Designing a minibinder for bacterial ribosomal protein uL13

The target is bacterial large ribosomal subunit protein uL13: MEKIIVDAQNKSLGRLSTEIAYYLQGKHRTDYDPSKDFPVFVYVKNLDKVKFTGKKFDQKVFYKHTGYIGHLKEIKLKDLWGKNKLKVLKLVLSRMLPKNKLREKRLKRIKLLEENGQTTSSFN

The starting binder is: PSEEELRQEFYNQFQFLFDEDDDEEFYEILMDMFESYMDEYYEENGGEYPDDADEFIDEFLDYLFN

Predicted starting complex, target first:
Amino acid sequence: MEKIIVDAQNKSLGRLSTEIAYYLQGKHRTDYDPSKDFPVFVYVKNLDKVKFTGKKFDQKVFYKHTGYIGHLKEIKLKDLWGKNKLKVLKLVLSRMLPKNKLREKRLKRIKLLEENGQTTSSFN
Amino acid sequence: PSEEELRQEFYNQFQFLFDEDDDEEFYEILMDMFESYMDEYYEENGGEYPDDADEFIDEFLDYLFN
């Protein structure tokens, strides 16, 4: 079992995802074997500080009819990001990992790095 | 495959992301996007979906982020 910390600050979502996929597959290891599952856990810090350099993510919208004629629901891609950044990252990563038995397991090995909680002590 | 079969396959592939209680809104947003994509595809392709559900889902995710 290996643990790697990846800092997302000032990286694009695409570049971040490429780096994480590289580690999750174990390609950084000298004993790399694409047929074997060596568990690599990736802890992501500063995911809220990911850089969006293209217009596509900020401007992509979807429309859905709400079941009444003439009613459209506007759905923005950035709203999905605002709801859960880690899950959006996992969706992007799902396209970058080989489609084999390990993909779901590898996606589950991505965690958010907890900051040191000393300043957030629960004793009030 | 039918619209319902595509929806189920998408859920099956990503249900591990949707199992937490606080993720219900995330699922609704994502599924609304997928349904919008399915409706647009259906209209543009003469009332048909592709035979390969995995390929269709990959195309959706590519469209979503590119």
């Amino acid at each position: 079992m290996e643990k790697i910390i990846v800092d997302a600050q000032n990286k694009s979502l695409g570049r971040l995802s490429t780096e994480i996929a590289y580690y999750l597959q174990g390609k950084h290891r000298t004993d790399y074997d694409p047929s074997k599952d060596f568990p690599v856990f990736v802890y992501v810090k500063n995911l809220d500080k990911v850089k969006f350099t293209g217009k596509k993510f900020d401007q992509k919208v979807f429309y859905k009819h709400t079941g009444y004629i003439g009613h459209l629901k506007e759905i923005k891609l950035k709203d999905l990001w605002g709801k859960n950044k880690l899950k959006v990252l996992k969706l992007v990563l799902s396209r970058m990992l080989p489609k084999n038995k390990l993909r779901e397991k590898r996606l589950k090995r991505i965690k958010l790095l907890e900051e040191n909680g000393q300043t957030t002590s629960s004793f009030n | 495959p039918s619209e319902e079969e595509l929806r189920q396959e998408f859920y099956n592939q990503f249900q591990f992301l949707f199992d937490e209680d606080d993720d219900e809104e995330f699922y609704e947003i994502l599924m609304d996007m997928f349904e919008s994509y399915m409706d647009e595809y259906y209209e543009e392709n003469g009332g048909e979906y592709p035979d390969d559900a995995d390929e269709f889902i990959d195309e959706f995710l590519d469209y979503l982020f590119n």

Every structure and every effect of a substitution described here is a computed prediction, not a measurement.

1. Problem: Is F14Y/I29M harmful or helpful to the starting binder? Solution: Helpful, by prediction, and this design becomes the current lead. In binder helix 1, Y14 still rests against target L91 and S94 and adds a hydrogen bond to S94. In helix 2, I29 reaches only target L80, whereas the longer, flexible methionine also reaches I75, D79 and K83. Either substitution could supply the gain.

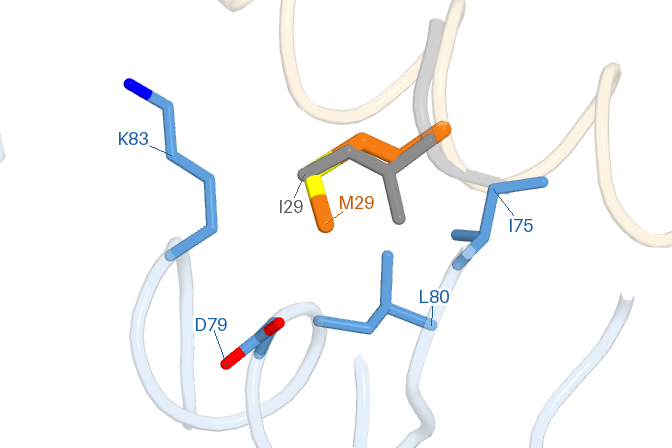
I29M beside target I75, D79, L80 and K83, with the old side chain gray, the new one orange and target residues blue. In every panel, a dashed line is a polar contact in that particular model; the text goes by what most predictions agree on, which may be fewer bonds.

2. Problem: Would E59L/L64M hurt how this binder sticks to the target? Solution: No, it is predicted to help, and both substitutions are carried forward. Both lie in helix 3, where position 59 has no lasting target contact and position 64 meets target F62 and L77 before and after. Methionine may fit that hydrophobic patch more comfortably, but the contacts do not explain the gain.

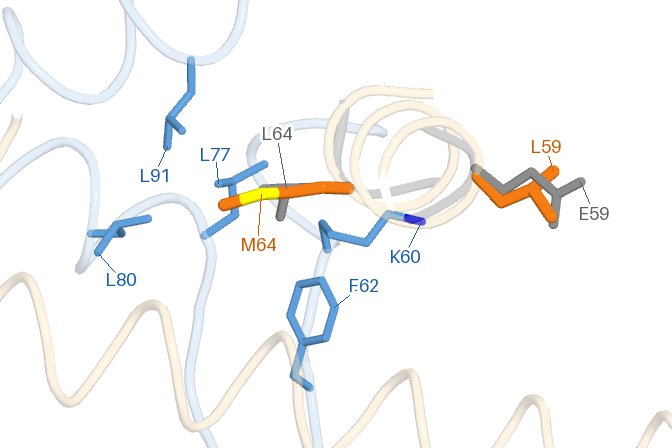
E59L/L64M with target K60, F62, L77, L80 and L91.

3. Problem: Does F16L/F26N/M29E/F60K give the target a stronger partner than the current lead? Solution: No, a far weaker one is predicted, with no reliable placement on the target. In the current lead, binder F16 lies against target L107, F26 and M29 share target L80, and F60 meets target F62. Shrinking the first and making the others polar or charged probably strips away too much hydrophobic surface.

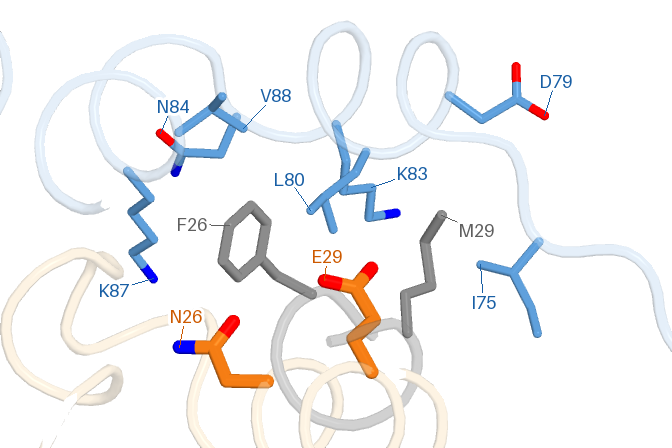
F26N/M29E laid onto the earlier design's pose, near target I75, L80, K83, K87 and V88.

4. Problem: Is L6V/F16W harmful or helpful? Solution: Very harmful, the prediction says. At binder position 16, tryptophan keeps target E104 and L107 and trades K108 for K90, which hardly explains so large a drop. Position 6, also in helix 1, has no stable contact with the target, but valine suits helices less than leucine and might unsettle the binder's fold.

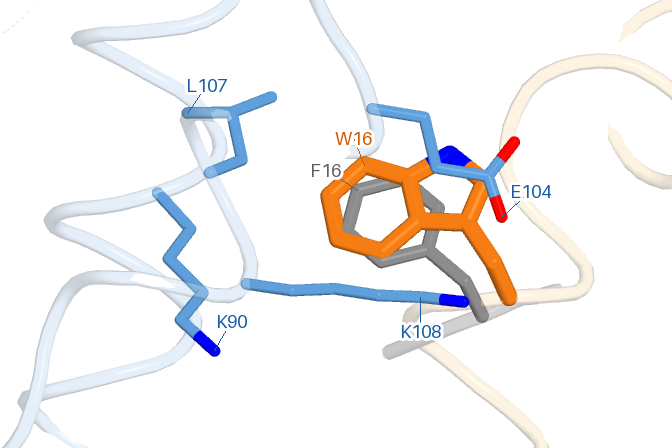
F16W with target K90, E104, L107 and K108.

5. Problem: Would F16W/F18L hurt binding? Solution: No real effect is predicted, so the current lead stays. Binder W16 adds target K90 to phenylalanine's partners, and position 18 only grazes target K87 either way. That lysine exchanges a salt bridge with binder D23 for a backbone hydrogen bond with binder E20. Tryptophan can evidently be tolerated, which casts suspicion on L6V in design 4.

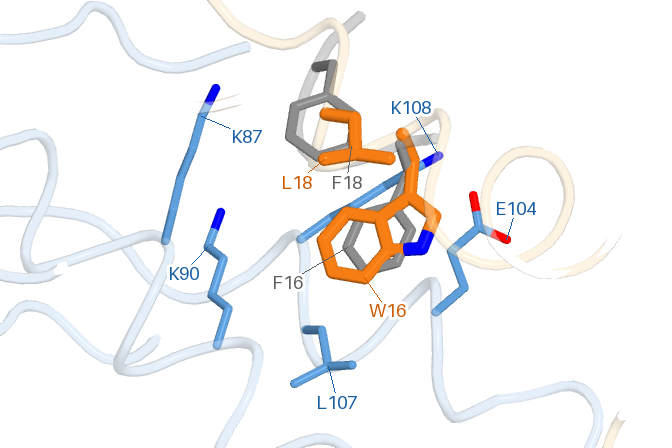
F16W/F18L with target K87, K90, E104, L107 and K108.

6. Problem: Does E25A/D32P/Y63L/F65D make a stronger partner? Solution: No, a much weaker one is expected, and no convincing complex emerges. In the current lead, binder E25 and D32 form salt bridges to target lysines, Y63 leans on target F62, and F65 nestles among target L77, V88, L91 and V92. Lost charge pairs, a proline within helix 2 and a carboxylate facing a hydrophobic patch are all plausible causes.

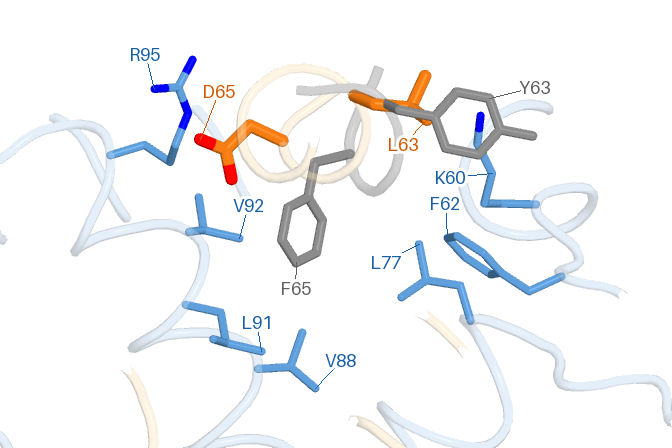
Y63L/F65D laid onto the earlier design's pose, near target F62, L77, V88, L91 and V92.

7. Problem: Is F16W/M64L harmful or helpful? Solution: Harmful, according to the prediction. Binder W16 gains target K90, just as in the neutral design 5, while L64 meets target F62 and L77 as methionine does. The comparison suggests that methionine is the better fit at 64, although the absence of F18L could also matter.

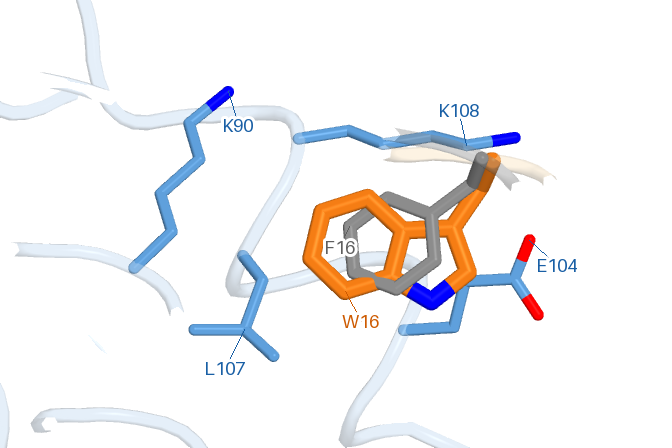
F16W among target K90, E104, L107 and K108.

8. Problem: Would M33Y/M64V loosen the binder's hold? Solution: Yes, it is predicted to hurt badly. In helix 2, Y33 retains target F62, I75 and L80, but the short, branched V64 loses F62 and only brushes target K56 and L77. Binder M29 also leaves target I75, and binder F60 leaves target F62. Valine may lack the reach, and tyrosine may crowd its neighbours.

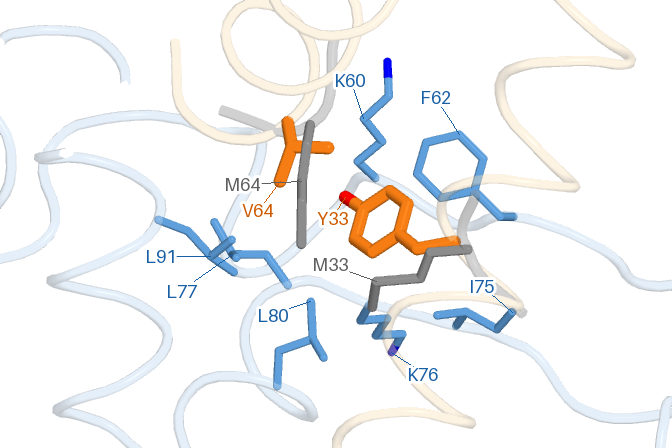
M33Y/M64V with target F62, I75, L77 and L80.

9. Problem: Does the target get a stronger partner from F16Y/F18Y/L30H/E35S? Solution: No, a far weaker one, as computed. Binder Y16 loses target K108, Y18 has no consistent contact, and S35 gives up the salt bridge to target K64. H30 still touches target L91, but sets a polar ring against a hydrophobic side chain. The cost may be shared among these substitutions.

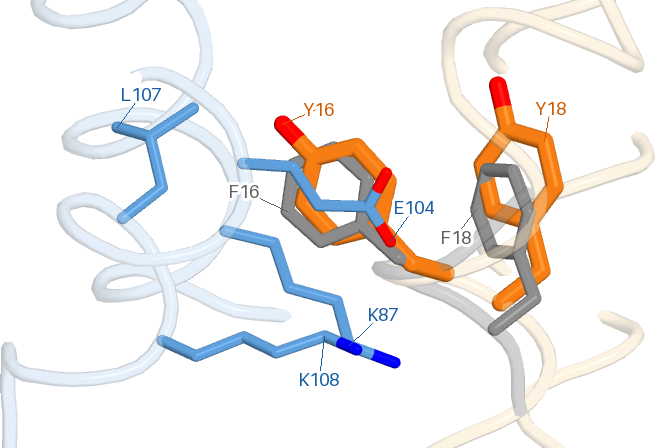
F16Y/F18Y with target K87, E104, L107 and K108.

10. Problem: Is M33L/N66F harmful or helpful? Solution: Harmful, as modelled. Binder L33 keeps target F62, I75 and L80. At the binder's C terminus, where asparagine only skims the target, F66 meets target V92, R95 and M96 and makes a backbone hydrogen bond to K56. Binder F60 does lose target F62, but the contacts offer no clear explanation, and touching more residues is no guarantee of improvement.

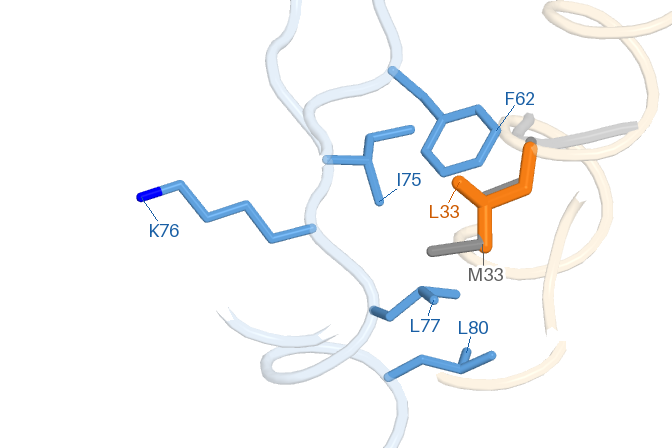
M33L with target F62, I75, K76, L77 and L80.

11. Problem: Would E3A/F16W/S36A/M64L hurt how the binder sticks? Solution: Yes, it is predicted to hurt. Binder position 3 stays off the interface, and W16 trades target K108 for K90. A36 gives up serine's hydrogen bond to the backbone of target Y63 but gains contact with target K64. Binder L64 keeps methionine's partners, yet M64L is a suspect because design 7 also carries it and falls back.

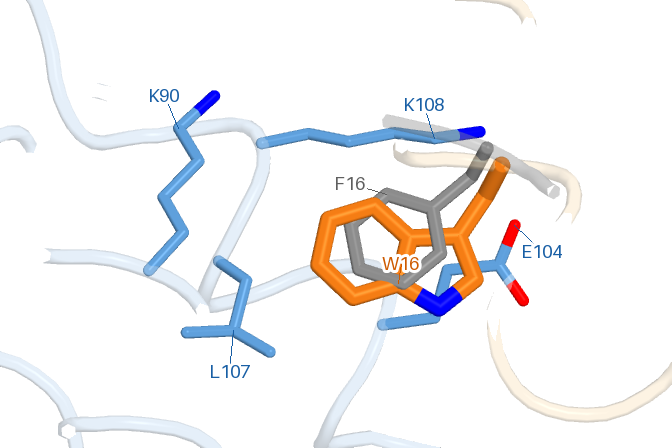
F16W beside target K90, E104, L107 and K108.

12. Problem: Does F16W/F18L/E28S/S36A give the target a stronger partner? Solution: Yes, a stronger one is predicted, and it becomes the current lead. Binder W16 again trades target K108 for K90, and E20 takes over from D23 at target K87, which L18 only grazes. This is the neutral design 5 plus E28S/S36A, so that helix 2 pair seems to make the difference. Position 28 has no regular target contact, while A36 sits against target F62 and K64. Alanine's compact, helix-favoring side chain may outweigh the lost hydrogen bond, though its effect cannot be separated from that of E28S.

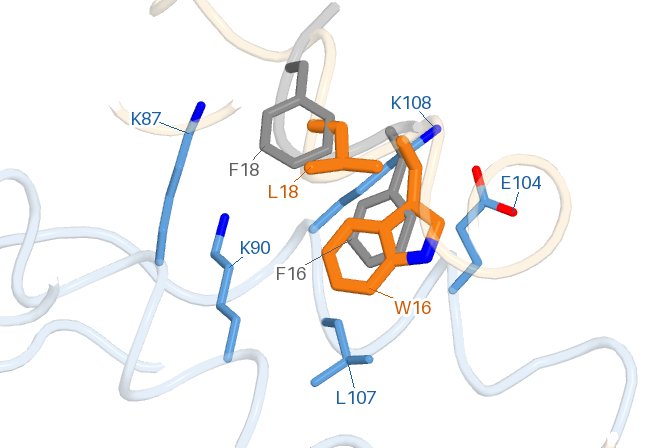
F16W/F18L among target K87, K90, E104, L107 and K108.

13. Problem: Is L17W/M33I harmful or helpful? Solution: Predicted to be very harmful. In helix 1, L17 fits against target K87, K90 and L91, and tryptophan loses K90. Binder I33 loses target L80, while binder A36 and F60 both part from target F62. Extra bulk at 17 or branching at 33 may disturb the surrounding fit.

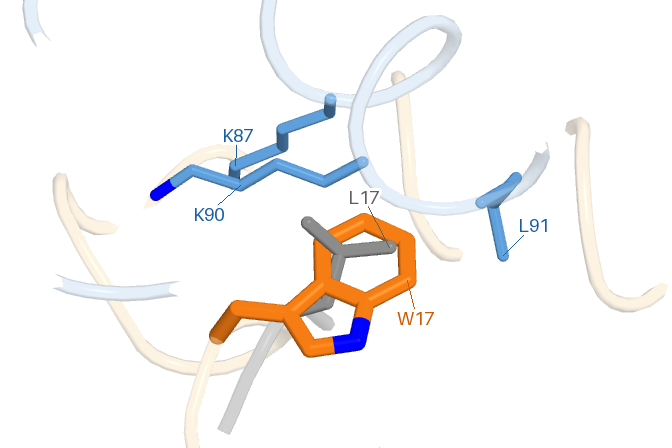
L17W with target K87, K90 and L91.

14. Problem: Would W16F/M64L weaken binding? Solution: Yes, that is the prediction. Binder F16 returns from target K90 to K108, and L64 still meets target F62 and L77. Either reversion could contribute, but designs 7 and 11 also decline with M64L, which strengthens the case for methionine.

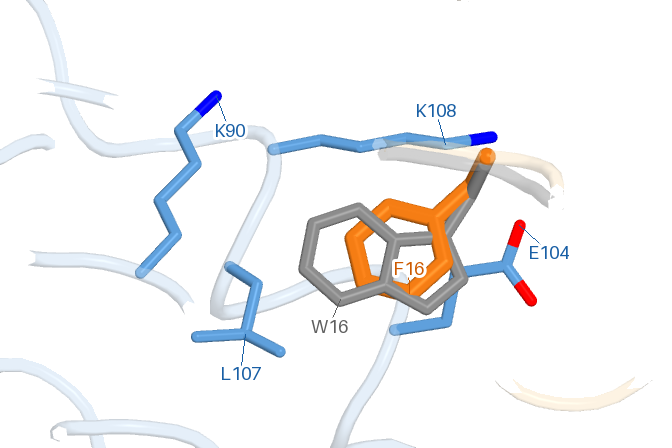
W16F with target K90, E104, L107 and K108.

15. Problem: Does L30I/D62N make a stronger partner than the current lead? Solution: No, an equivalent one is expected, and it is not kept. In helix 2, I30 only brushes target L80 and L91, whereas leucine rests against L91. In helix 3, N62 replaces a salt bridge to target R95 with a hydrogen bond. Both substitutions preserve size, which may be why they are tolerated.

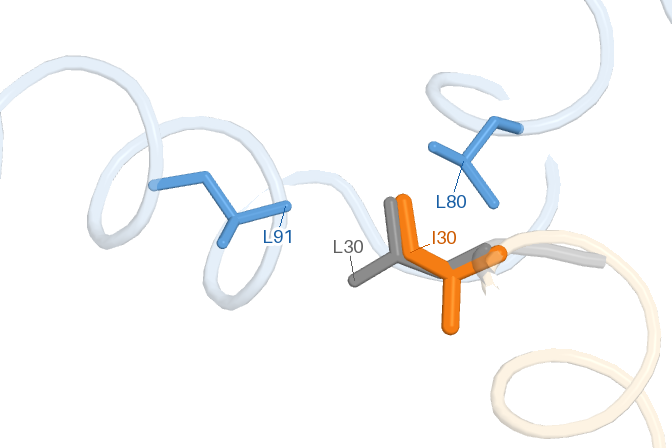
L30I with target L80 and L91.

16. Problem: Is A53P/D62N harmful or helpful? Solution: Neither, by prediction, so the current lead stands. Binder position 53, in helix 3, has no persistent target contact as either residue, and N62 again hydrogen-bonds to target R95. Together with design 15, this suggests that a neutral polar group serves about as well as a charge at 62.

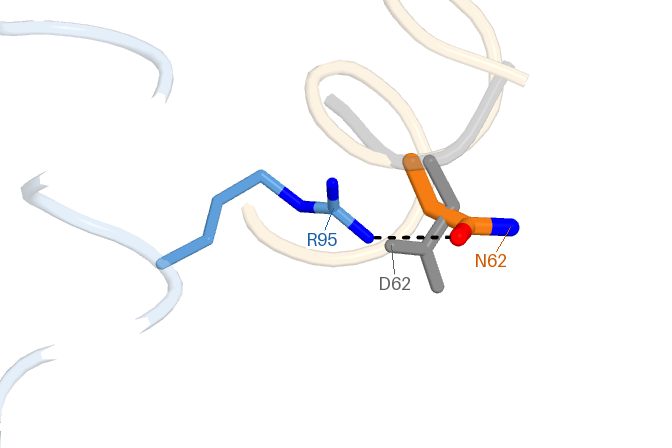
D62N with target R95.

17. Problem: Would L17W/N66F hurt the binder's grip? Solution: Yes, a large loss is predicted. Binder W17 keeps leucine's neighbours but loses the backbone hydrogen bond to target K87, and binder E20 lets go of K87 too. F66 touches target M96 but gives up the backbone hydrogen bond to K56. Each substitution also appears in an earlier setback, so both are suspect.

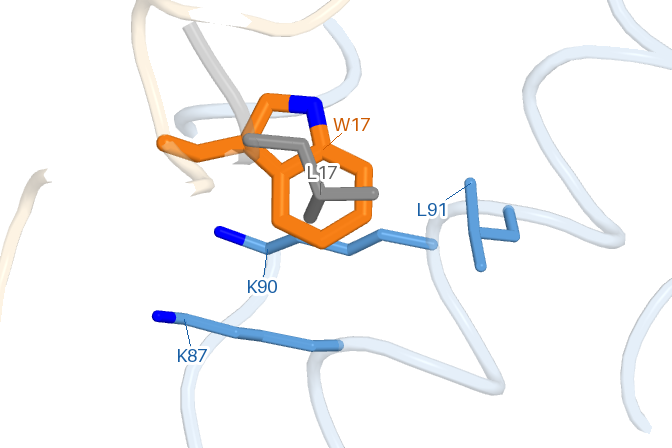
L17W beside target K87, K90 and L91.

18. Problem: Does E20Y/L61D offer the target a stronger partner? Solution: No, a far weaker one is predicted. From a binder loop, E20 holds target K87 and forms a salt bridge with K90, whereas tyrosine merely grazes target N124. Binder Y14 also loses target S94. In helix 3, D61 still lies against target R95 but forms no salt bridge. Losing the loop's charge or leucine's hydrophobic surface could each be costly.

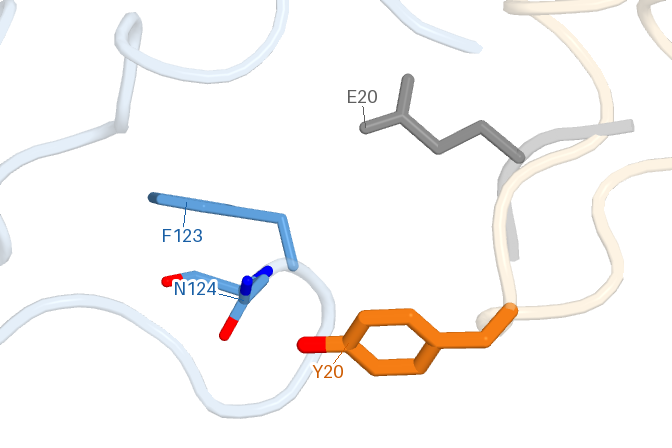
E20Y with the old binder laid onto the new pose, near target F123 and N124.

19. Problem: Is Y14L/E35D harmful or helpful? Solution: Harmful, the prediction indicates. Binder L14 loses target S94, hydrogen bond included, and scarcely reaches L91, while D35 preserves the salt bridge to target K64. Target K87 also shifts from binder E20 to D21. The missing tyrosine is the likelier cause, though it is not tested alone.

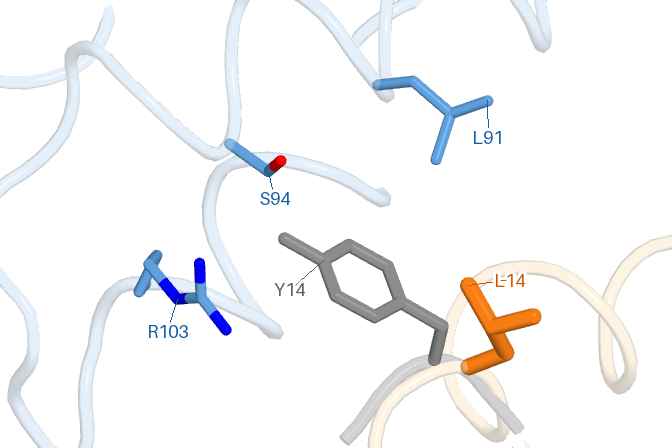
Y14L with target L91, S94 and R103.

The best overall is design 12, which carries F14Y/F16W/F18L/E28S/I29M/S36A/E59L/L64M and is predicted to be far better than the start, with a confidently modelled interface: PSEEELRQEFYNQYQWLLDEDDDEEFYSMLMDMFEAYMDEYYEENGGEYPDDADEFIDLFLDYMFN

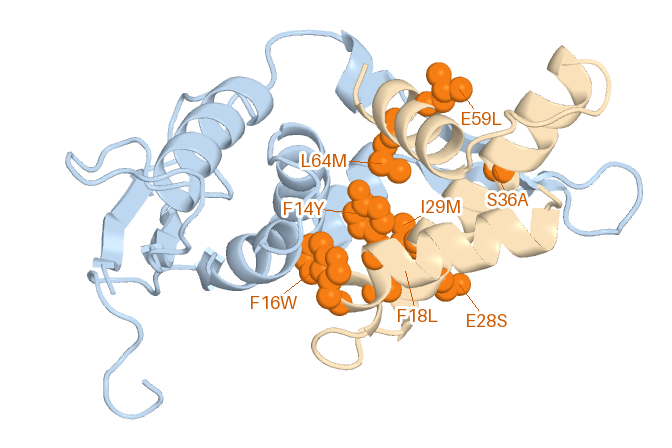
The final complex, with the target pale blue, the binder pale orange and side chains that differ from the start as orange spheres.

What, then, does this target want? The predictions favor a broad hydrophobic face, with binder F26, M29, M33, F60, M64 and F65 covering target F62, I75, L77, L80, V88 and L91. Flexible methionine appears well suited to 29, 33 and especially 64, with a small alanine nearby at 36. On helix 1, they favor tyrosine at 14 to reach target S94, leucine at 17, and tryptophan or phenylalanine at 16.

Around that face, binder E20, E25, D32, E35 and D58 pair with target lysines, while position 62 accepts aspartate or asparagine against target R95. The predictions disfavor polar or charged residues in the hydrophobic face, proline within helix 2, bulky aromatics at 17, 20 and 66, and shorter side chains at 64, though each warning rests on substitutions made in combination.